The nanobody covers a surface of the DNA repair protein RadC from Bacillota where a loop and the start of a helix from early in the chain lie beside strand residues and a charged helix near the C-terminus.

Target sequence: MNIRKYVLEFNEERLPAMVCENSYDYEEATMLNSPAVIAEMLETCFRLKQKVEEHIVVIGVNKRLQPVAIFEVSHGGSSHCQISPKELFTRALMCGASGIIIAHNHPSGNTLPSSSDVNTAKRIKLASEIIGIDLIDFLIVGNDTYSFQEREELR

Starting nanobody: QVQLVESGGGLVQPGGSLRLSCVASGFTISTYNMNWFRQAPGKEREFVAGVFAKGGSTYYADSVKGRFTVSRDDAKNTVYLQMNSLKPEDTGVYYCKRSEGYRTDDLWGQGTQVTVSS

The two are predicted to dock like this:
């Protein structure tokens, strides 16, 4: 599957536009159907586990769990997740996603969620229900891959 | 036929111990994360403990940390839950689960009853 990383930038009329930064041919899977598949893709294409700061990745998917766009929403140096529903759903809506997957690394390798991670997942879940774009999973990558969905923590 | 079968439940006094087993048939557990859940009467099902396929890392709900130990034996196709220092609050039906990935029904066992009473 083709993996395309975008950023949001203003165009000449000062309207937000999606700008493709990188493109990757990822042959190891045809859809993002499990935490393990997502974690492997993020490591192969982005080396997410190797980042020395916390990086947040937002993956927009279609109804077949195929990626339509990937956005990195990094705020470097922070020990907590600070992505707002506005930032997430602006990107999800612009790329036409039917669902989103959120992933971030813990540079320590410890994948236990912080209180900030739990609060962020709750806020995004509530917003996803109102907007009608599914929150498929909230992942933490490190020495292993923590999935909120696998532990029924997104309901 | 693909299934999970839990065993080892029973009646135990507070402070006692039980060891639950979850035997898989029709597939091998080696590539799957395996999780334990429980459901008390009148309550929603809740996560208890899990073990990752790769590396064997474990995770526990706060209510059981330090008292329960989850493990896997891939050669025996079995997941275990060692429950120590049992409390009446631990009473419920315990299920093991194989996650099937997104937008598919997970595979659950039939459950085993654990009752902690004086």
């Amino acid at each position: 599957m083709n993996i395309r990383k975008y950023v949001l930038e203003f165009n000449e009329e000062r309207l937000p536009a999606m700008v493709c930064e990188n493109s990757y041919d990822y042959e190891e899977a045809t859809m993002l159907n499990s935490p393990a598949v997502i974690a492997e893709m993020l490591e192969t294409c982005f080396r997410l586990k190797q980042k020395v700061e916390e990086h947040i990745v937002v993956i927009g998917v279609n109804k077949r769990l195929q990626p339509v766009a990937i956005f990195e929403v990094s705020h470097g140096g922070s020990s907590h997740c600070q992505i707002s529903p506005k930032e997430l759903f602006t990107r999800a809506l612009m790329c036409g996603a039917s669902g989103i997957i959120i992933a971030h690394n813990h540079p320590s390798g410890n994948t236990l969620p912080s209180s900030s991670d739990v609060n962020t997942a709750k806020r995004i879940k509530l917003a996803s229900e109102i907007i009608g774009i599914d929150l498929i999973d909230f992942l933490i990558v490190g020495n292993d891959t923590y999935s909120f969905q696998e532990r029924e923590e997104l309901r | 036929q693909v299934q999970l079968v839990e065993s080892g439940g029973g009646l135990v006094q507070p402070g006692g111990s039980l060891r639950l087993s979850c035997v898989a048939s029709g597939f091998t557990i080696s590539t799957y994360n395996m999780n334990w859940f429980r459901q008390a009467p009148g309550k929603e099902r809740e996560f208890v403990a899990g073990v990752f396929a790769k590396g064997g890392s474990t995770y526990y709900a706060d209510s059981v940390k330090g008292r329960f130990t989850v493990s896997r034996d891939d050669a025996k196709n079995t997941v275990y839950l060692q429950m120590n220092s049992l409390k009446p609050e631990d009473t419920g039906v315990y299920y093991c689960k194989r996650s099937e990935g997104y937008r598919t029904d997970d595979l659950w066992g039939q459950g085993t009853q654990v009752t902690v009473s004086s």

All structures and effects described here come from a model's prediction and assessment of the interface, not from measurement. Residues are numbered sequentially along each chain, without an antibody numbering scheme.

## Histidine at 102

Histidine in place of Tyr102, in the binder's CDR3, is predicted to be strongly deleterious. The tyrosine lies among target residues Asn33, Ser34, Pro35, Ile38, Ile136, Asp137 and Gln149, with a hydrogen bond to Asp137 and a main-chain pairing with Asn33. Histidine keeps both bonds and adds one to the Ser34 backbone, but no longer reaches Ile38, while binder Asp106 comes close to the like charge of target Glu152. Hydrogen bonds apparently cannot make up for a smaller, more polar ring.

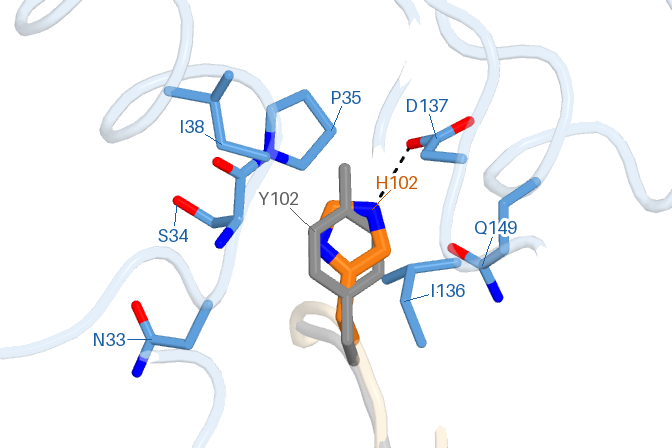
Histidine (orange) in place of Tyr102 (gray), with target residues including Pro35, Ile38 and Asp137 in blue. Throughout, dashed lines are the polar contacts of just the one model drawn; the discussion ignores those that don't recur across predictions.

## Asparagine at 102

With asparagine in place of Tyr102, the design ranks far worse than the starting nanobody. The model cannot place this binder reliably, so there are no new contacts to read, but a short amide probably leaves much of the ring's space empty.

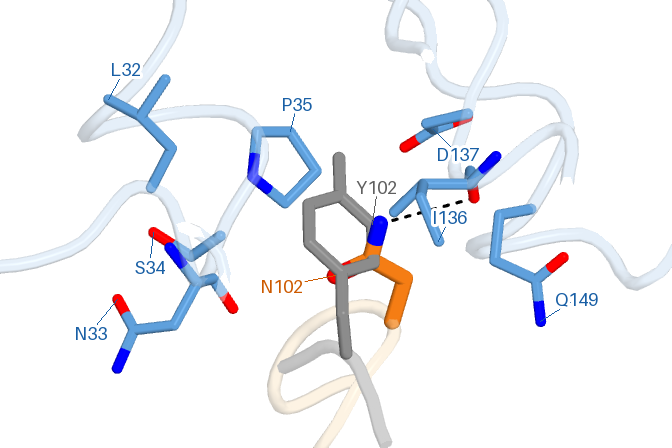
Asparagine in place of Tyr102, with target Asn33, Pro35 and Asp137.

## Leucine at 103

Leucine in place of Arg103, in CDR3, is predicted to strengthen binding. The arginine forms a salt bridge with target Asp134, bonds to the Lys63 backbone and rests on Leu65. Leucine keeps only the Leu65 contact, and elsewhere binder Tyr59 gains a hydrogen bond to target Thr111. A nonpolar partner may suit Leu65 better than a flexible, charged one that is costly to desolvate. This design becomes the running best.

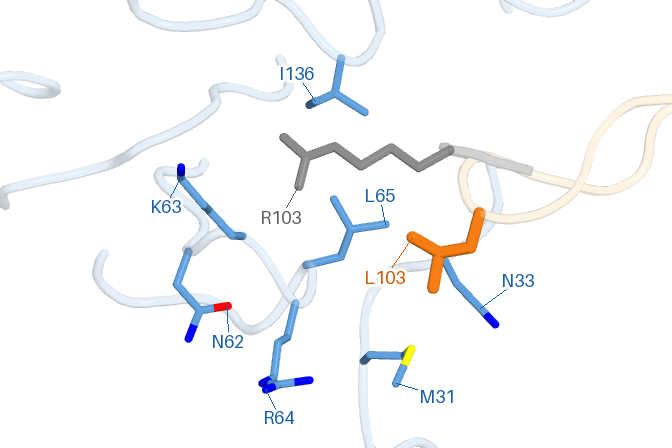
Leucine in place of Arg103, with target Met31, Lys63 and Leu65.

## Tryptophan at 102

Tryptophan in place of Tyr102 makes the modelled interface deteriorate sharply. The indole retains the tyrosine's partners, reaches target Leu32 and Ile101 as well, and adds a hydrogen bond to Gln149. These contacts do not explain the loss, though the larger ring may fit with strain, and binder Arg45 now lies near the like-charged target Arg155.

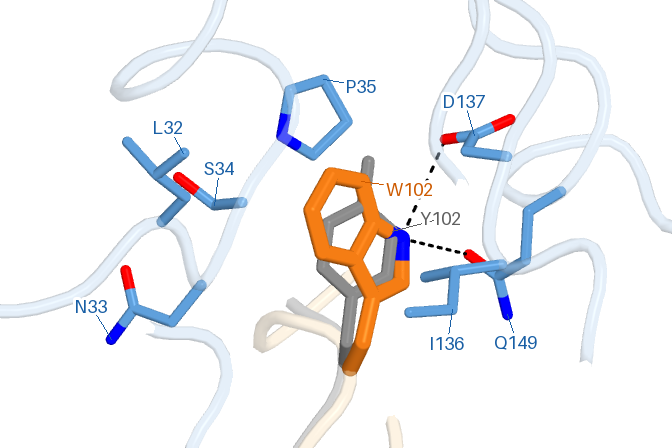
Tryptophan in place of Tyr102, with target Leu32, Asp137 and Gln149.

## Phenylalanine at 102

With phenylalanine in place of Tyr102, predicted affinity decreases. The ring touches the same target residues and the main-chain bond survives, but without the hydroxyl the bond to Asp137 is gone. The penalty is milder than for histidine or tryptophan, which both keep that bond, suggesting that ring shape matters most and the hydroxyl adds to it.

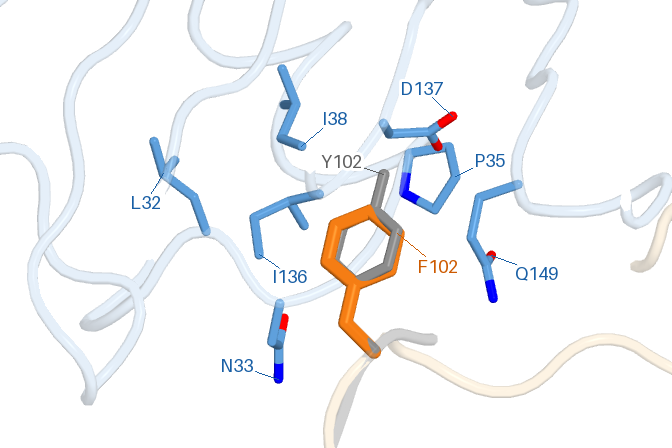
Phenylalanine in place of Tyr102, with target Ile38, Ile136 and Asp137.

## Lysine at 102

Lysine in place of Tyr102 is predicted to weaken binding greatly. No trustworthy arrangement of the complex emerges. Lysine could in principle pair with target Asp137, but a flexible chain seems a poor substitute for a flat ring against proline and isoleucines.

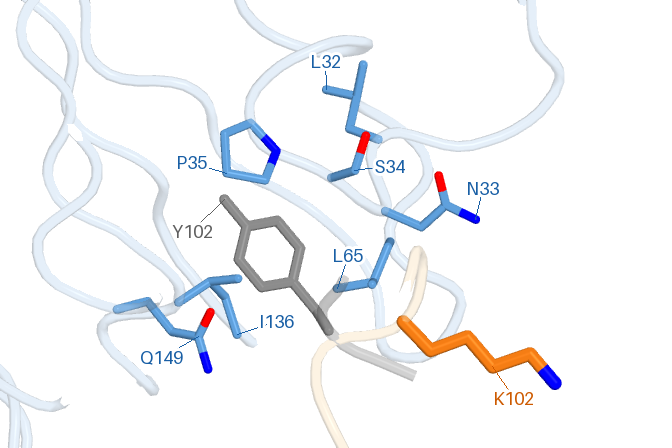
Lysine in place of Tyr102, with target Pro35, Leu65 and Ile136.

## Tryptophan at 59

Tryptophan in place of Tyr59, in CDR2, ranks worse than the running best. The tyrosine bonds to target Thr111 and lies against Leu112 and Tyr146. Tryptophan keeps the latter two and trades Thr111 for Arg151. Its bulk may be awkward to accommodate here.

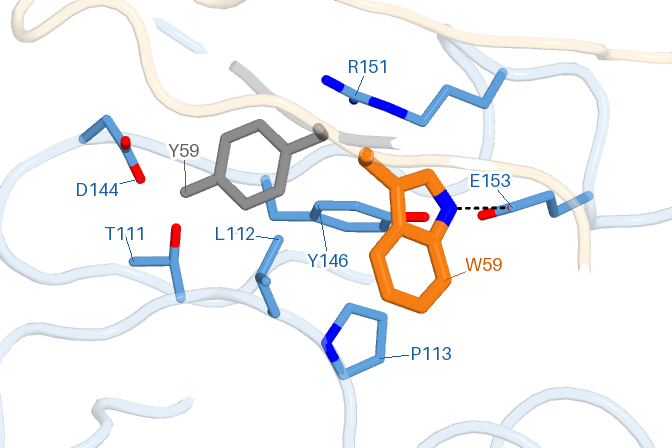
Tryptophan in place of Tyr59, with target Thr111, Leu112, Tyr146 and Arg151.

## Tryptophan at 52

Tryptophan in place of Phe52, also in CDR2, is predicted to be deleterious. Phenylalanine sits against target Asp144 and Thr145, whereas tryptophan meets Ala36 and Thr145 in a shifted pose. Binder Tyr59 leaves target Thr111 and Tyr146 for Glu150, and binder Ser99 loses touch with Glu150. The larger ring seems to displace the binder, at a cost that a new salt bridge from its Lys54 to target Glu40 does not repay.

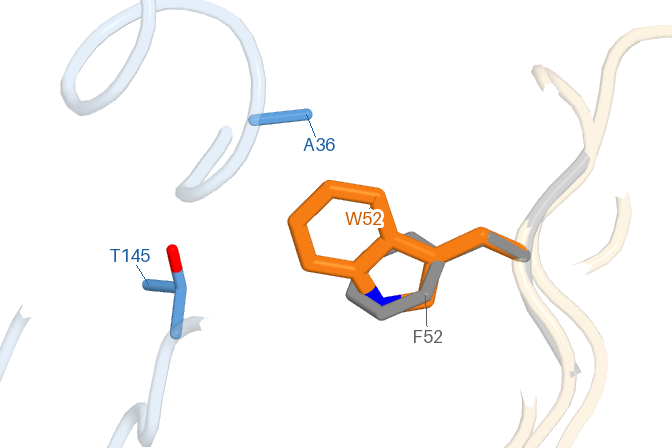
Tryptophan in place of Phe52, with the old binder laid onto the new pose beside target Ala36 and Thr145.

## Tyrosine at 52

Tyrosine in place of Phe52 is predicted to be neutral. Packing against target Asp144 and Thr145 gives way to hydrogen bonds with the Thr145 backbone and Arg151, which may only offset the hydroxyl's lost bonds to water. Phe52 stays.

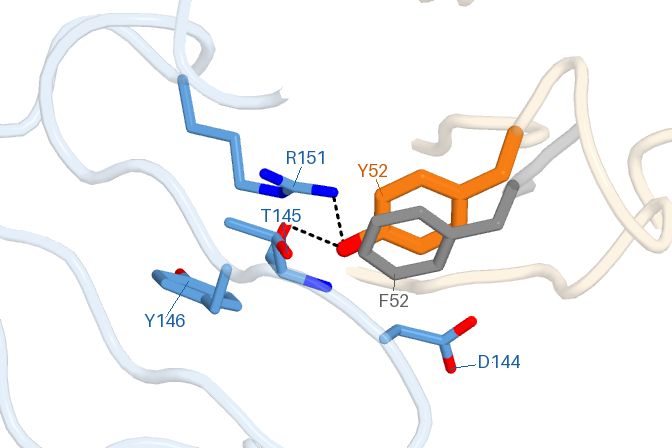
Tyrosine in place of Phe52, with target Asp144, Thr145 and Arg151.

## Isoleucine at 103

Isoleucine in place of Leu103 leaves predicted affinity about the same. It still leans on target Leu65 and also touches target Asn33, so either branched aliphatic side chain appears to serve. Leucine is carried forward.

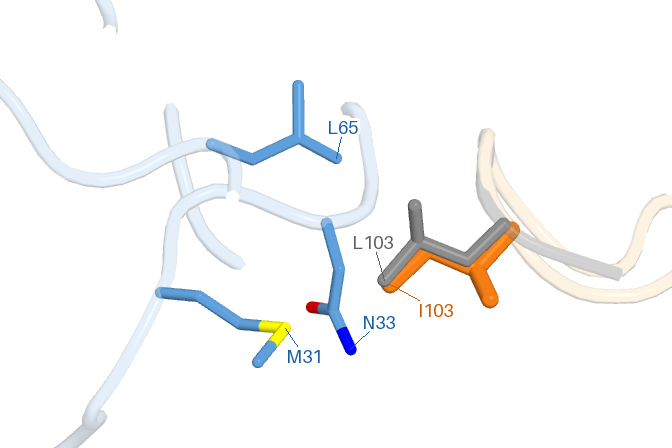
Isoleucine in place of Leu103, with target Met31, Asn33 and Leu65.

## Phenylalanine at 59

With phenylalanine in place of Tyr59, the design ranks about level with the running best. The ring stays against target Thr111, Leu112 and Tyr146 and picks up Asp144. The lost hydrogen bond to Thr111 seems to be worth little, and the mutation is not kept.

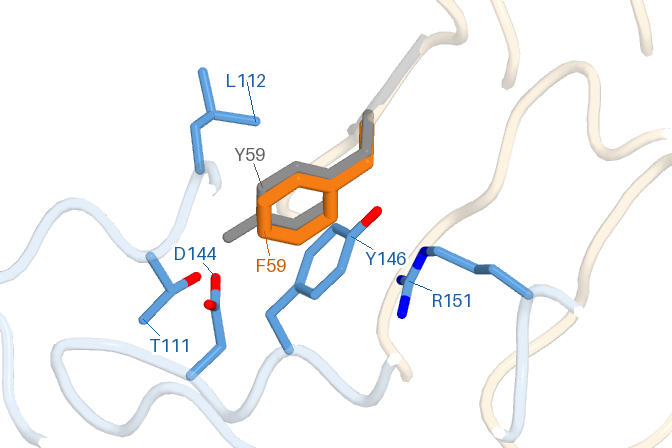
Phenylalanine in place of Tyr59, with target Thr111, Leu112, Asp144 and Tyr146.

## Serine at 59

Serine in place of Tyr59 is predicted to be neutral. All of the ring's contacts go, replaced by a hydrogen bond to target Arg151. Even the ring therefore looks dispensable, although Tyr59 remains in the running best.

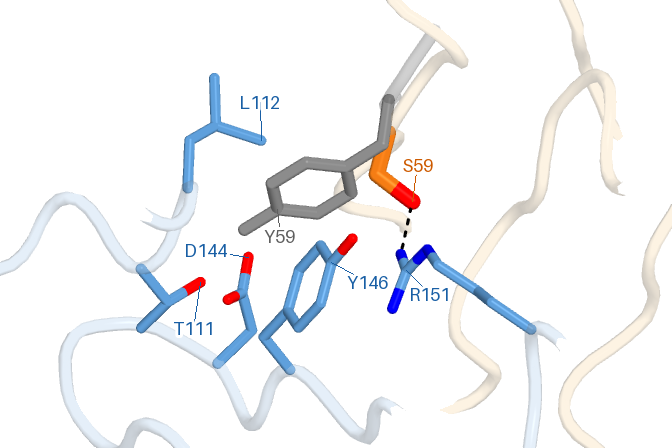
Serine in place of Tyr59, with target Leu112, Tyr146 and Arg151.

## Lysine at 57

With lysine in place of Ser57, in CDR2, predicted affinity decreases steeply. The serine's hydrogen bond to target Asp144 becomes a salt bridge, which looks favorable and does not account for the result. Perhaps a long side chain fits poorly where a short one already reaches its partner.

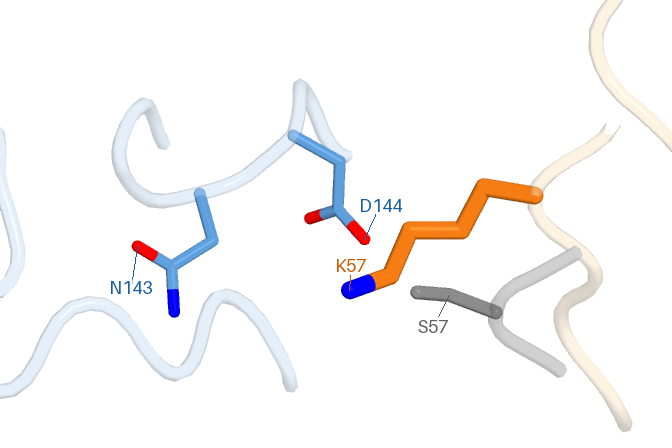
Lysine in place of Ser57, with target Asn143 and Asp144.

## Tyrosine at 99

With tyrosine in place of Ser99, in CDR3, the modelled interface improves. Serine touches only target Glu150, while tyrosine also extends over Pro35 and Gln149 and hydrogen-bonds to the latter. Binder Asn35 and Tyr59 gain bonds to Glu150, as Tyr59 leaves target Thr111 and Tyr146 and binder Phe52 leaves Thr145. The ring plausibly fills unused space between the two target helices, though the surrounding rearrangement may contribute. This mutation joins Leu103 in the running best.

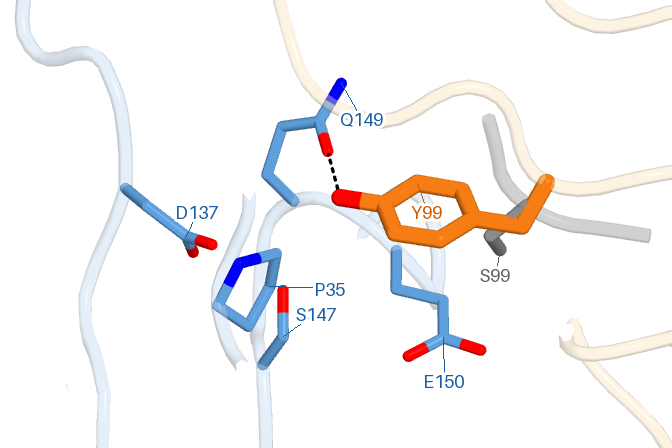
Tyrosine in place of Ser99, with target Pro35, Gln149 and Glu150.

## Valine at 59

Valine in place of Tyr59 ranks about the same as the new running best. The bond to target Glu150 is exchanged for packing against Tyr146 and Arg151, and binder Asp106 is no longer close to target Glu152. The position again appears tolerant of smaller residues, and the mutation is not retained.

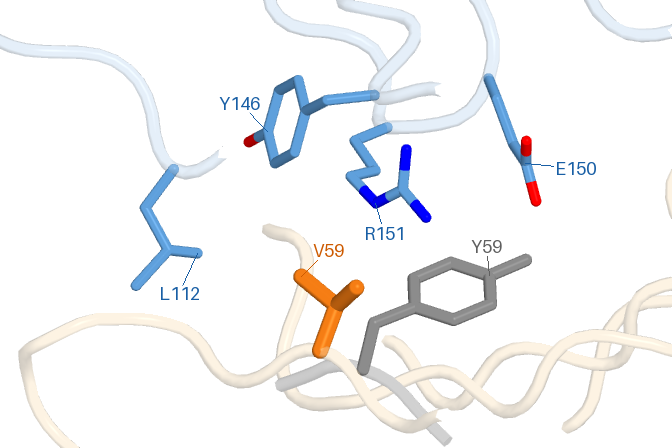
Valine in place of Tyr59, with target Tyr146, Glu150 and Arg151.

## The final design and what RadC favors

The best design overall carries leucine in place of Arg103 and tyrosine in place of Ser99. It ranks far better than the starting nanobody, and its interface is predicted with confidence.

Final sequence: QVQLVESGGGLVQPGGSLRLSCVASGFTISTYNMNWFRQAPGKEREFVAGVFAKGGSTYYADSVKGRFTVSRDDAKNTVYLQMNSLKPEDTGVYYCKRYEGYLTDDLWGQGTQVTVSS

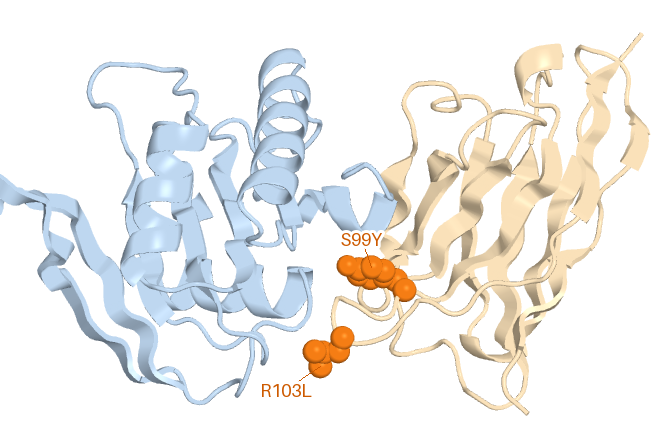
The whole final complex, with the target in pale blue, the binder in pale orange and its changed side chains, Tyr99 and Leu103, as orange spheres.

The predictions favor an interface anchored by CDR3. Position 102 calls for tyrosine, with its ring among target Pro35, Ile38 and Ile136 and its hydroxyl on Asp137; every replacement tried ranks worse. Tyrosine is also preferred to serine at 99, where it spans target Pro35, Gln149 and Glu150. At 103, leucine or isoleucine against target Leu65 is favored over arginine.

Around this core, binder Asn33, Asn35 and Lys97 hydrogen-bond to target Glu150. Framework Phe37, Phe47 and Trp108 cover target Arg151 and Glu152, and binder Glu44 and Arg45 form salt bridges with target Arg155 and Glu152, respectively. None of these binder positions is mutated here, so their contributions remain untested.

In CDR2, the predictions accept phenylalanine or tyrosine at 52 and tyrosine, phenylalanine, serine or valine at 59. They disfavor tryptophan at either position and lysine in place of Ser57. On this surface, a side chain of the right size and shape appears to count for more than an extra hydrogen bond or salt bridge.